A minibinder against a bacterial DUF5329 domain-containing protein

An isoleucine stood out at the binding site of this bacterial DUF5329 domain-containing protein: a hydrophobic side chain in a loop of serines and glycines, near a lysine-rich helix. The structures and binding effects described here were all computed, and only experiments could confirm them.

Target sequence: MAICKRITATLFTALTAGLLLVSEAFALSPQEETRVENLLTAVGKQEQLIFIRNGSEHNAADAESHLCLKLSKTKKRLSTAEQFVDKVASGSSISGKPYQVKLPGKDPVDAKVYLTELLAETDKAAAAKPE

Starting binder, 78 residues: SEEEKIKEFTKNIIKVIKNKDLSEEEQIKELEKYLKEFLKENGPEKKKEFLKELKEKIKGVEYPKPKAIDFLELFLLQ

Computed backbone of the complex, before any changes:
């Protein structure tokens, strides 16, 4: 289910205080945060996906959960969903190793490449649906 | 010195990560112990400098239990 929404709900109570700091773009806007959440939900729904980080394989649900935690820790320092993909979801800030995604019958690809393409798909899907 | 303290904490963190005799839970408990001591002695403003040193020293290090790396990253991103 919506693991990101549980983490996002914790941050929700601070929204009114954040308006007092609005002159500086330190955090994802609600629109940009939604773009990331849609992306990460799509990752979790790709049930055959294997996410490779730091030499270990993880299923789609684990990948979604981990990336949602990283989102909650980093979104105050990001401006766009593209920055989240490029700077956070692309690899480990400790090991320096890029994350990878493996789909059935295919060679692993860098998570940055996969997630960039998936973000475009989830953006297109969101634009096709009325609010 | 301040630099020497960061290098000593980094050395201890690397030692825990490399220890094949610790379970994942034991590694995380030891890491948390060192990280709390680091914050107590150096304050949170030194986390960026600590992360820089740790990233350099972890190059080429084999870690048998990668959840320790995830824990470190999430702790330091706060």
């Amino acid at each position: 289910m919506a693991i990101c929404k549980r983490i996002t709900a914790t941050l929700f109570t601070a929204l009114t205080a954040g308006l007092l700091l609005v002159s500086e773009a330190f955090a994802l806007s609600p629109q940009e945060e939604t773009r990331v959440e849609n992306l990460l939900t799509a990752v979790g729904k790709q049930e055959q996906l294997i996410f490779i980080r730091n030499g270990s394989e993880h299923n789609a649900a684990d990948a979604e959960s981990h990336l949602c935690l990283k989102l909650s820790k980093t979104k105050k320092r990001l401006s766009t969903a593209e920055q989240f993909v490029d700077k956070v979801a692309s690899g480990s800030s400790i090991s320096g190793k890029p994350y990878q995604v493996k789909l059935p019958g295919k060679d692993p690809v860098d998570a940055k490449v996969y997630l960039t393409e998936l973000l475009a798909e989830t953006d297109k899907a969101a634009a096709a649906k009325p609010e | 010195s301040e630099e020497e303290k960061i290098k000593e904490f980094t050395k201890n963190i690397i030692k825990v990560i490399k220890n094949k005799d610790l379970s994942e839970e034991e590694q995380i408990k030891e890491l948390e112990k060192y990280l709390k001591e680091f914050l107590k002695e150096n304050g949170p403003e030194k986390k960026k400098e600590f992360l820089k040193e740790l990233k350099e020293k972890i190059k080429g290090v084999e870690y048998p239990k990668p959840k320790a790396i995830d824990f470190l990253e999430l702790f330091l991103l706060q």

That isoleucine was the target's Ile94, and the binder's third and fourth helices gathered around it. The fourth also ran past the target's Arg53, Lys70 and Lys73. Each mutant was compared with the template, meaning the best design up to that point.

Leu51Thr, in the binder's third helix, raised predicted affinity and became the template. The leucine had rested on the target's Ile94, which the smaller, more polar threonine only grazed, and binder Tyr63 lost its hydrogen bond to target Lys97. These losses did not explain the gain.

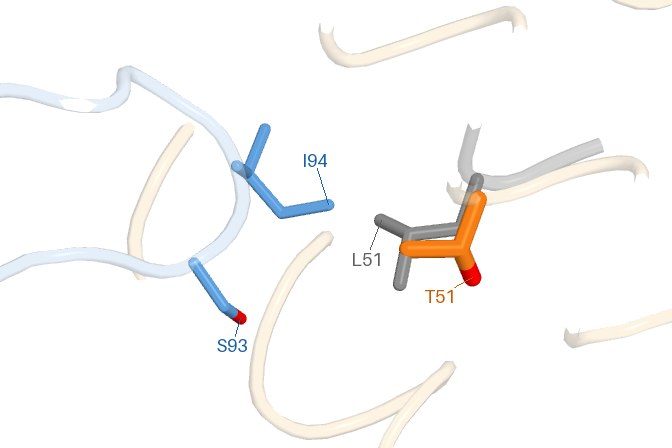
Leu51Thr near Ser93 and Ile94, with the old side chain in gray, the new one in orange and target residues in blue. Only one of the repeated predictions is pictured each time, with dashes for its possible hydrogen bonds; the text follows the consensus of the predictions, so the two can differ.

Leu77Tyr, at the end of the fourth helix, ranked far worse. The leucine had lain against the target's Lys70, Lys73 and Thr74, with a backbone hydrogen bond to the target's Arg77. The mutant could not be placed reliably, leaving no trustworthy contacts to explain the loss.

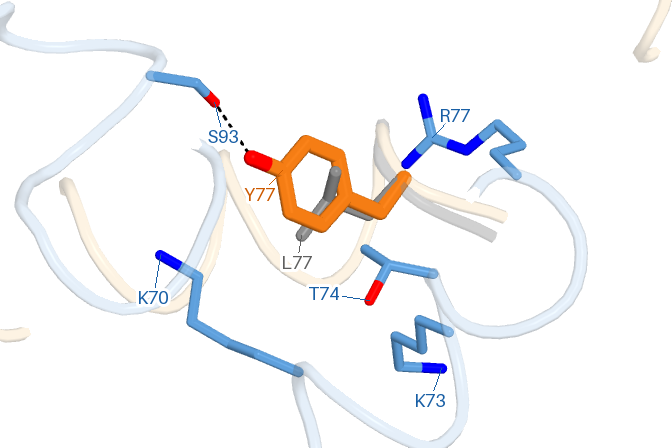
Leu77Tyr with target Lys70, Lys73, Thr74 and Arg77.

With Glu73Tyr, computed binding went down sharply. This glutamate, midway along the fourth helix, had formed a salt bridge to target Lys70, hydrogen-bonded to Ser92 and Ser93, and touched Ile94. The mutant's binding mode was uncertain, but a bulky neutral ring probably could not replace a carboxylate linking the target's helix and loop.

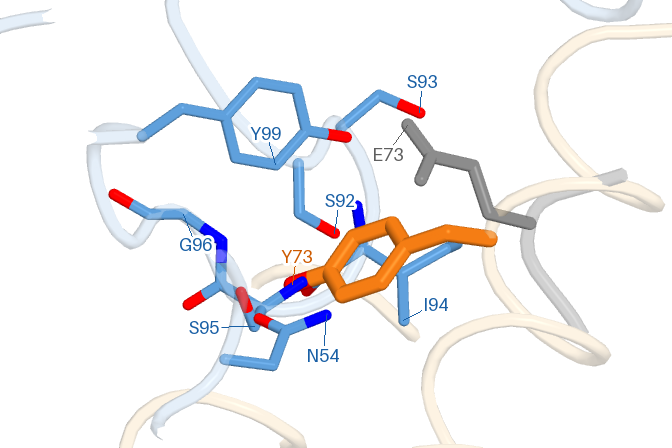
Glu73Tyr laid onto the template's pose, near target Ser92, Ser93, Ile94 and Tyr99.

Ile69Leu, a turn earlier in that helix, gave a predicted loss. The isoleucine had touched the target's Asn54 and Ile94, whereas leucine reached only Asn54. Hydrogen bonds from binder Asp70 to target Asn54 and from binder Glu73 to target Ser92 also disappeared. Since the side chains were isomers, shape seemed to matter here.

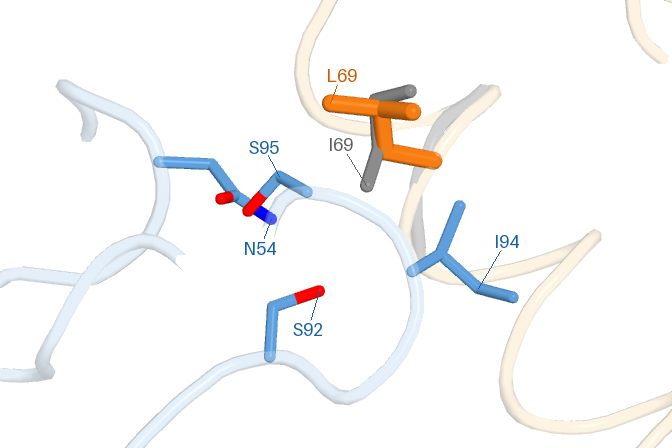
Ile69Leu with target Asn54, Ser92, Ile94 and Ser95.

Leu77Gln made predicted affinity fall steeply. No dependable complex emerged, though a polar amide may have been a poor substitute for leucine against the hydrocarbon stems of the target's Lys70 and Lys73.

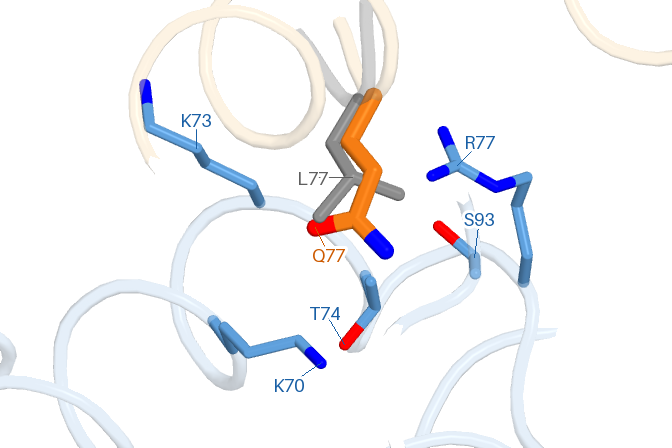
Leu77Gln laid onto the template's pose, near target Lys70, Lys73, Thr74 and Arg77.

Lys65His, in the loop before the fourth helix, ranked far better, and the template became Leu51Thr+Lys65His. Neither side chain made lasting contact with the target. Elsewhere, binder Tyr63 settled against target Asn54 and recovered its hydrogen bond to Lys97, while binder Glu73 lost its bond to target Ser92. Histidine may have changed the loop's preferred shape, or removing a positive charge may have eased the approach to a basic surface, but the contacts established neither explanation.

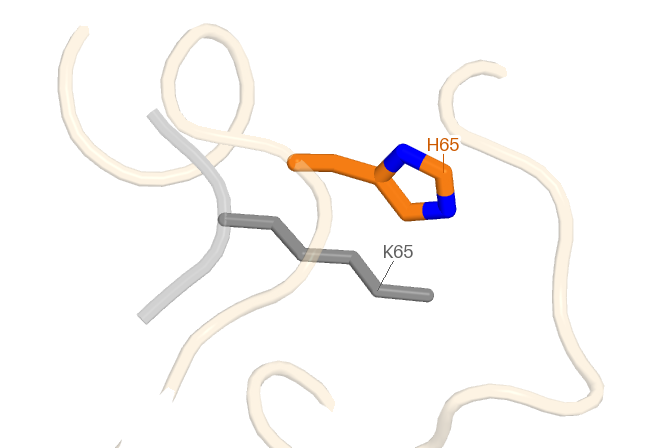
Lys65His, with no target residue near enough to be drawn.

Leu77Asp brought a large predicted loss. Leucine in this template leaned on the target's Lys70 and Thr74. Aspartate kept the Thr74 contact and the backbone bond to Arg77, and made a salt bridge to Lys70. Meanwhile, binder Glu73 traded some of its hold on target Ser93 for a hydrogen bond to Ser92. The new ion pair apparently could not repay the lost nonpolar packing and the cost of stripping water from a carboxylate.

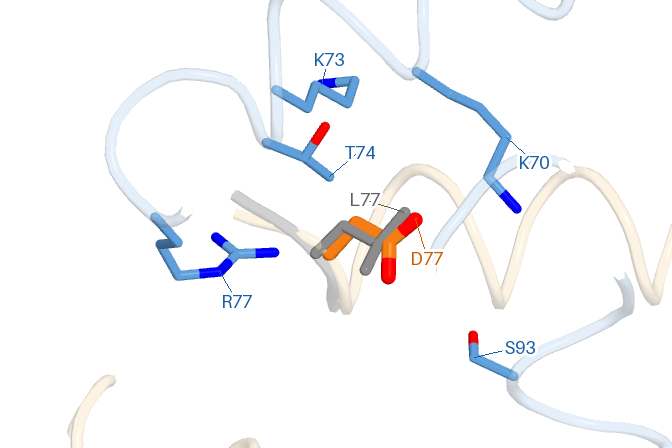
Leu77Asp with target Lys70, Thr74, Arg77 and Ser93.

Pro66Asp, at the start of the fourth helix, sent computed binding far down. Proline had simply rested on target Ser56, while aspartate added a hydrogen bond to it and touched Asn54, so the contacts alone did not account for the result. Proline's rigid ring may have been holding the junction of loop and helix in a useful shape.

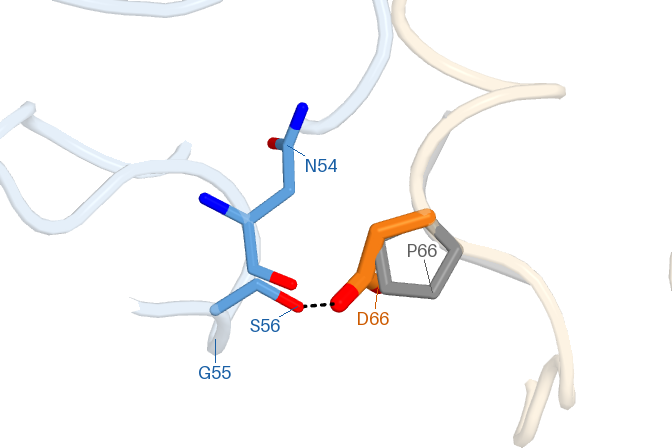
Pro66Asp beside target Asn54, Gly55 and Ser56.

Leu77Ala ranked far worse than the template. Alanine retained the backbone bond to target Arg77 and touched Lys73, but gave up Lys70 and Thr74. Binder Glu73 again shifted partly from target Ser93 toward Ser92. A methyl group was probably too small to cover this patch.

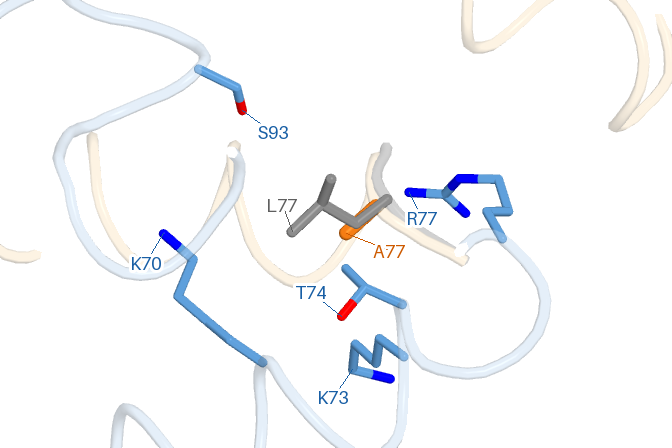
Leu77Ala with target Lys70, Lys73, Thr74 and Arg77.

With Glu73Leu, predicted affinity fell a long way. The template's glutamate paired with target Lys70 and hydrogen-bonded to Tyr99 and to the side chain and backbone of Ser93. The mutant had no convincing docked arrangement, plausibly because leucine could offer none of those polar interactions.

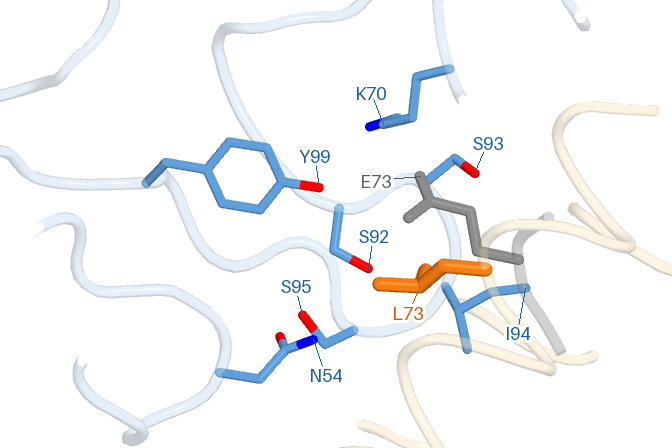
Glu73Leu laid onto the template's pose, near target Lys70, Ser93, Ile94 and Tyr99.

Ile69Val lowered computed binding. Valine still touched the target's Ile94, and binder Leu54 now did too, but binder Tyr63 came away from target Asn54. Keeping isoleucine's branching was evidently not enough, and its extra carbon may have given a closer fit.

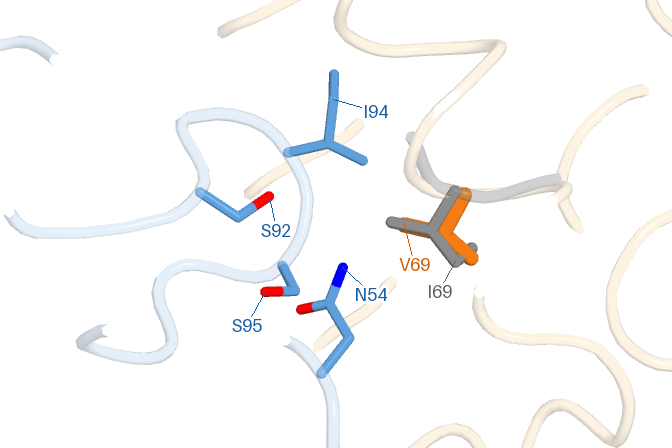
Ile69Val with target Asn54, Ser92, Ile94 and Ser95.

Thr51Ile left predicted affinity about where it was, so threonine stayed. Isoleucine preserved the contact with target Ser93 and also reached Ile94. Together with the earlier replacement of leucine, this suggested that touching Ile94 from this position was worth little.

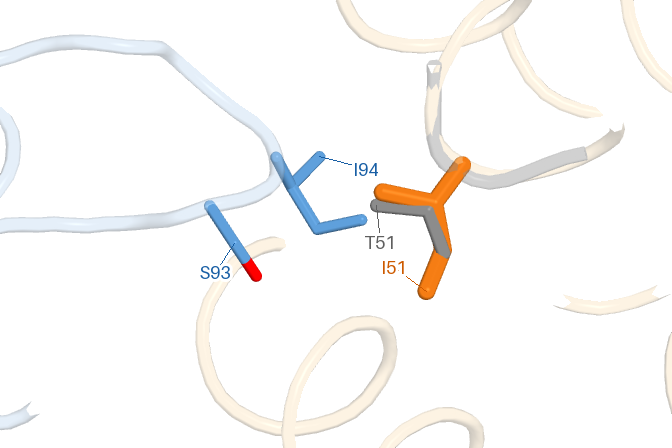
Thr51Ile beside target Ser93 and Ile94.

Glu73Asp produced a large predicted loss. Aspartate kept the salt bridge to target Lys70, the contact with Ile94 and the hydrogen bonds to Tyr99 and the Ser93 backbone. It lost the bond to the Ser93 side chain and the packing against Ser92 and Ser93. In the third helix, Leu54 gained contact with target Ile94 and Ile58 parted from target Ser95. The charge was unchanged, so glutamate's longer reach was probably what counted.

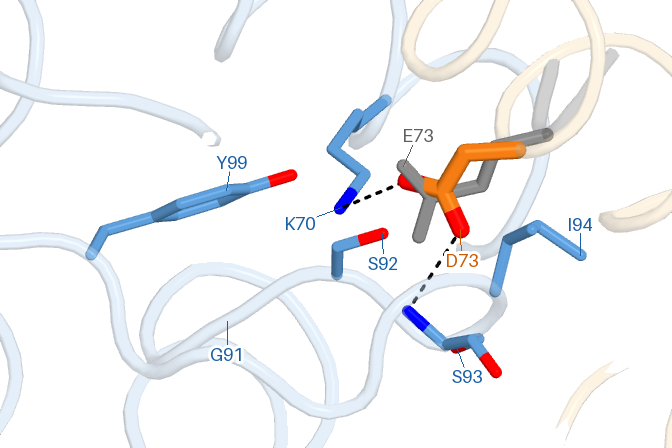
Glu73Asp with target Lys70, Ser92, Ser93, Ile94 and Tyr99.

Gln78Asp, at the binder's C-terminus, ranked about level and was not kept. Both side chains lay against target Lys73, and glutamine's hydrogen bond became a salt bridge. At a chain end likely to be mobile and wet, these interactions may have been of similar value.

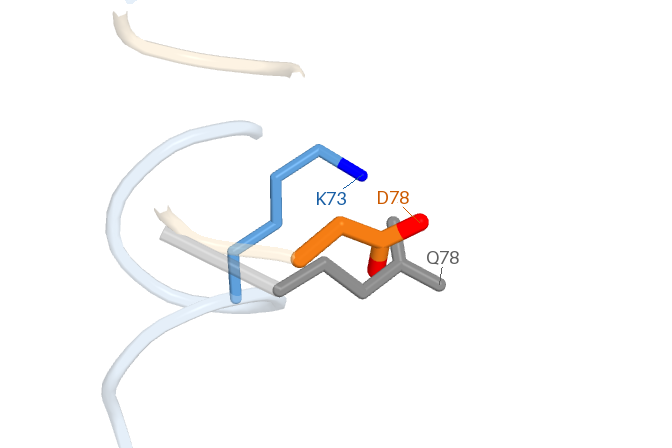
Gln78Asp beside target Lys73.

For Pro66Tyr, computed binding went down heavily. Tyrosine maintained the contact with target Ser56 and extended to His58, and binder Glu73 gained a hydrogen bond to target Ser92. As with aspartate here, added contacts accompanied a loss, consistent with proline acting through the backbone.

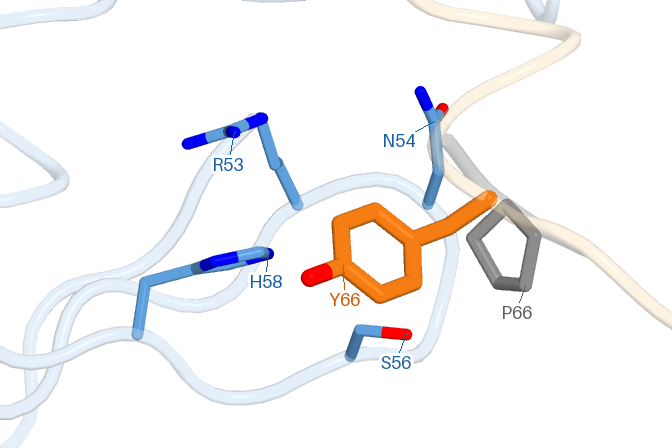
Pro66Tyr with target Arg53, Asn54, Ser56 and His58.

Leu77Tyr, now made on the template carrying His65, left predicted affinity essentially unchanged, and leucine was retained. Tyrosine covered the target's Lys70, Lys73 and Thr74 and hydrogen-bonded to Lys70, but lost the backbone bond to Arg77. Its ring may have supplied the nonpolar surface that alanine, aspartate and glutamine lacked. The same mutation had ranked far worse before Lys65His, so its effect appeared to depend on the background, although the earlier structure was too uncertain to show why.

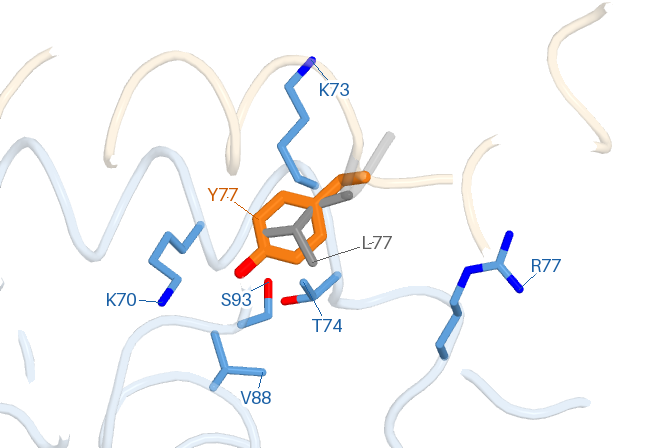
Leu77Tyr with target Lys70, Lys73, Thr74, Arg77, Val88 and Ser93.

The best design overall was Leu51Thr+Lys65His, which ranked far better than the starting binder and had a confidently predicted interface.

Final sequence: SEEEKIKEFTKNIIKVIKNKDLSEEEQIKELEKYLKEFLKENGPEKKKEFTKELKEKIKGVEYPHPKAIDFLELFLLQ

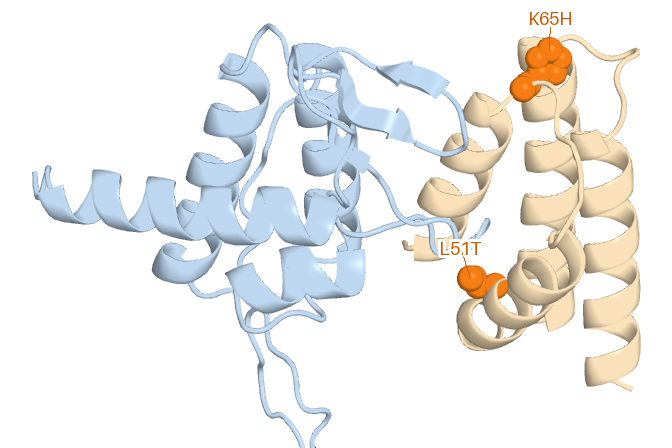
The whole final complex, with the target in pale blue, the binder in pale orange and the changed side chains, Thr51 and His65, as orange spheres.

The predictions favored an interface carried by the binder's fourth helix. Position 73 called for glutamate, with the charge to meet target Lys70 and the length to engage Ser93. Isoleucine was preferred at binder position 69, against target Ile94, and proline at 66, beside target Ser56. Binder position 77 suited a sizeable hydrophobic side chain over target Lys70 and Thr74, with leucine more dependable than tyrosine. Binder Asp70 paired with target Arg53, and binder Leu74 lay along the lysine-rich helix, though neither was mutated.

Around this core, the predictions preferred histidine to lysine at binder position 65 and threonine to leucine at 51, and tolerated isoleucine at 51 and aspartate at 78. They argued against shortening or neutralizing the binder's Glu73, reshaping Ile69, putting a small or strongly polar residue at 77, and giving up Pro66 for extra contacts.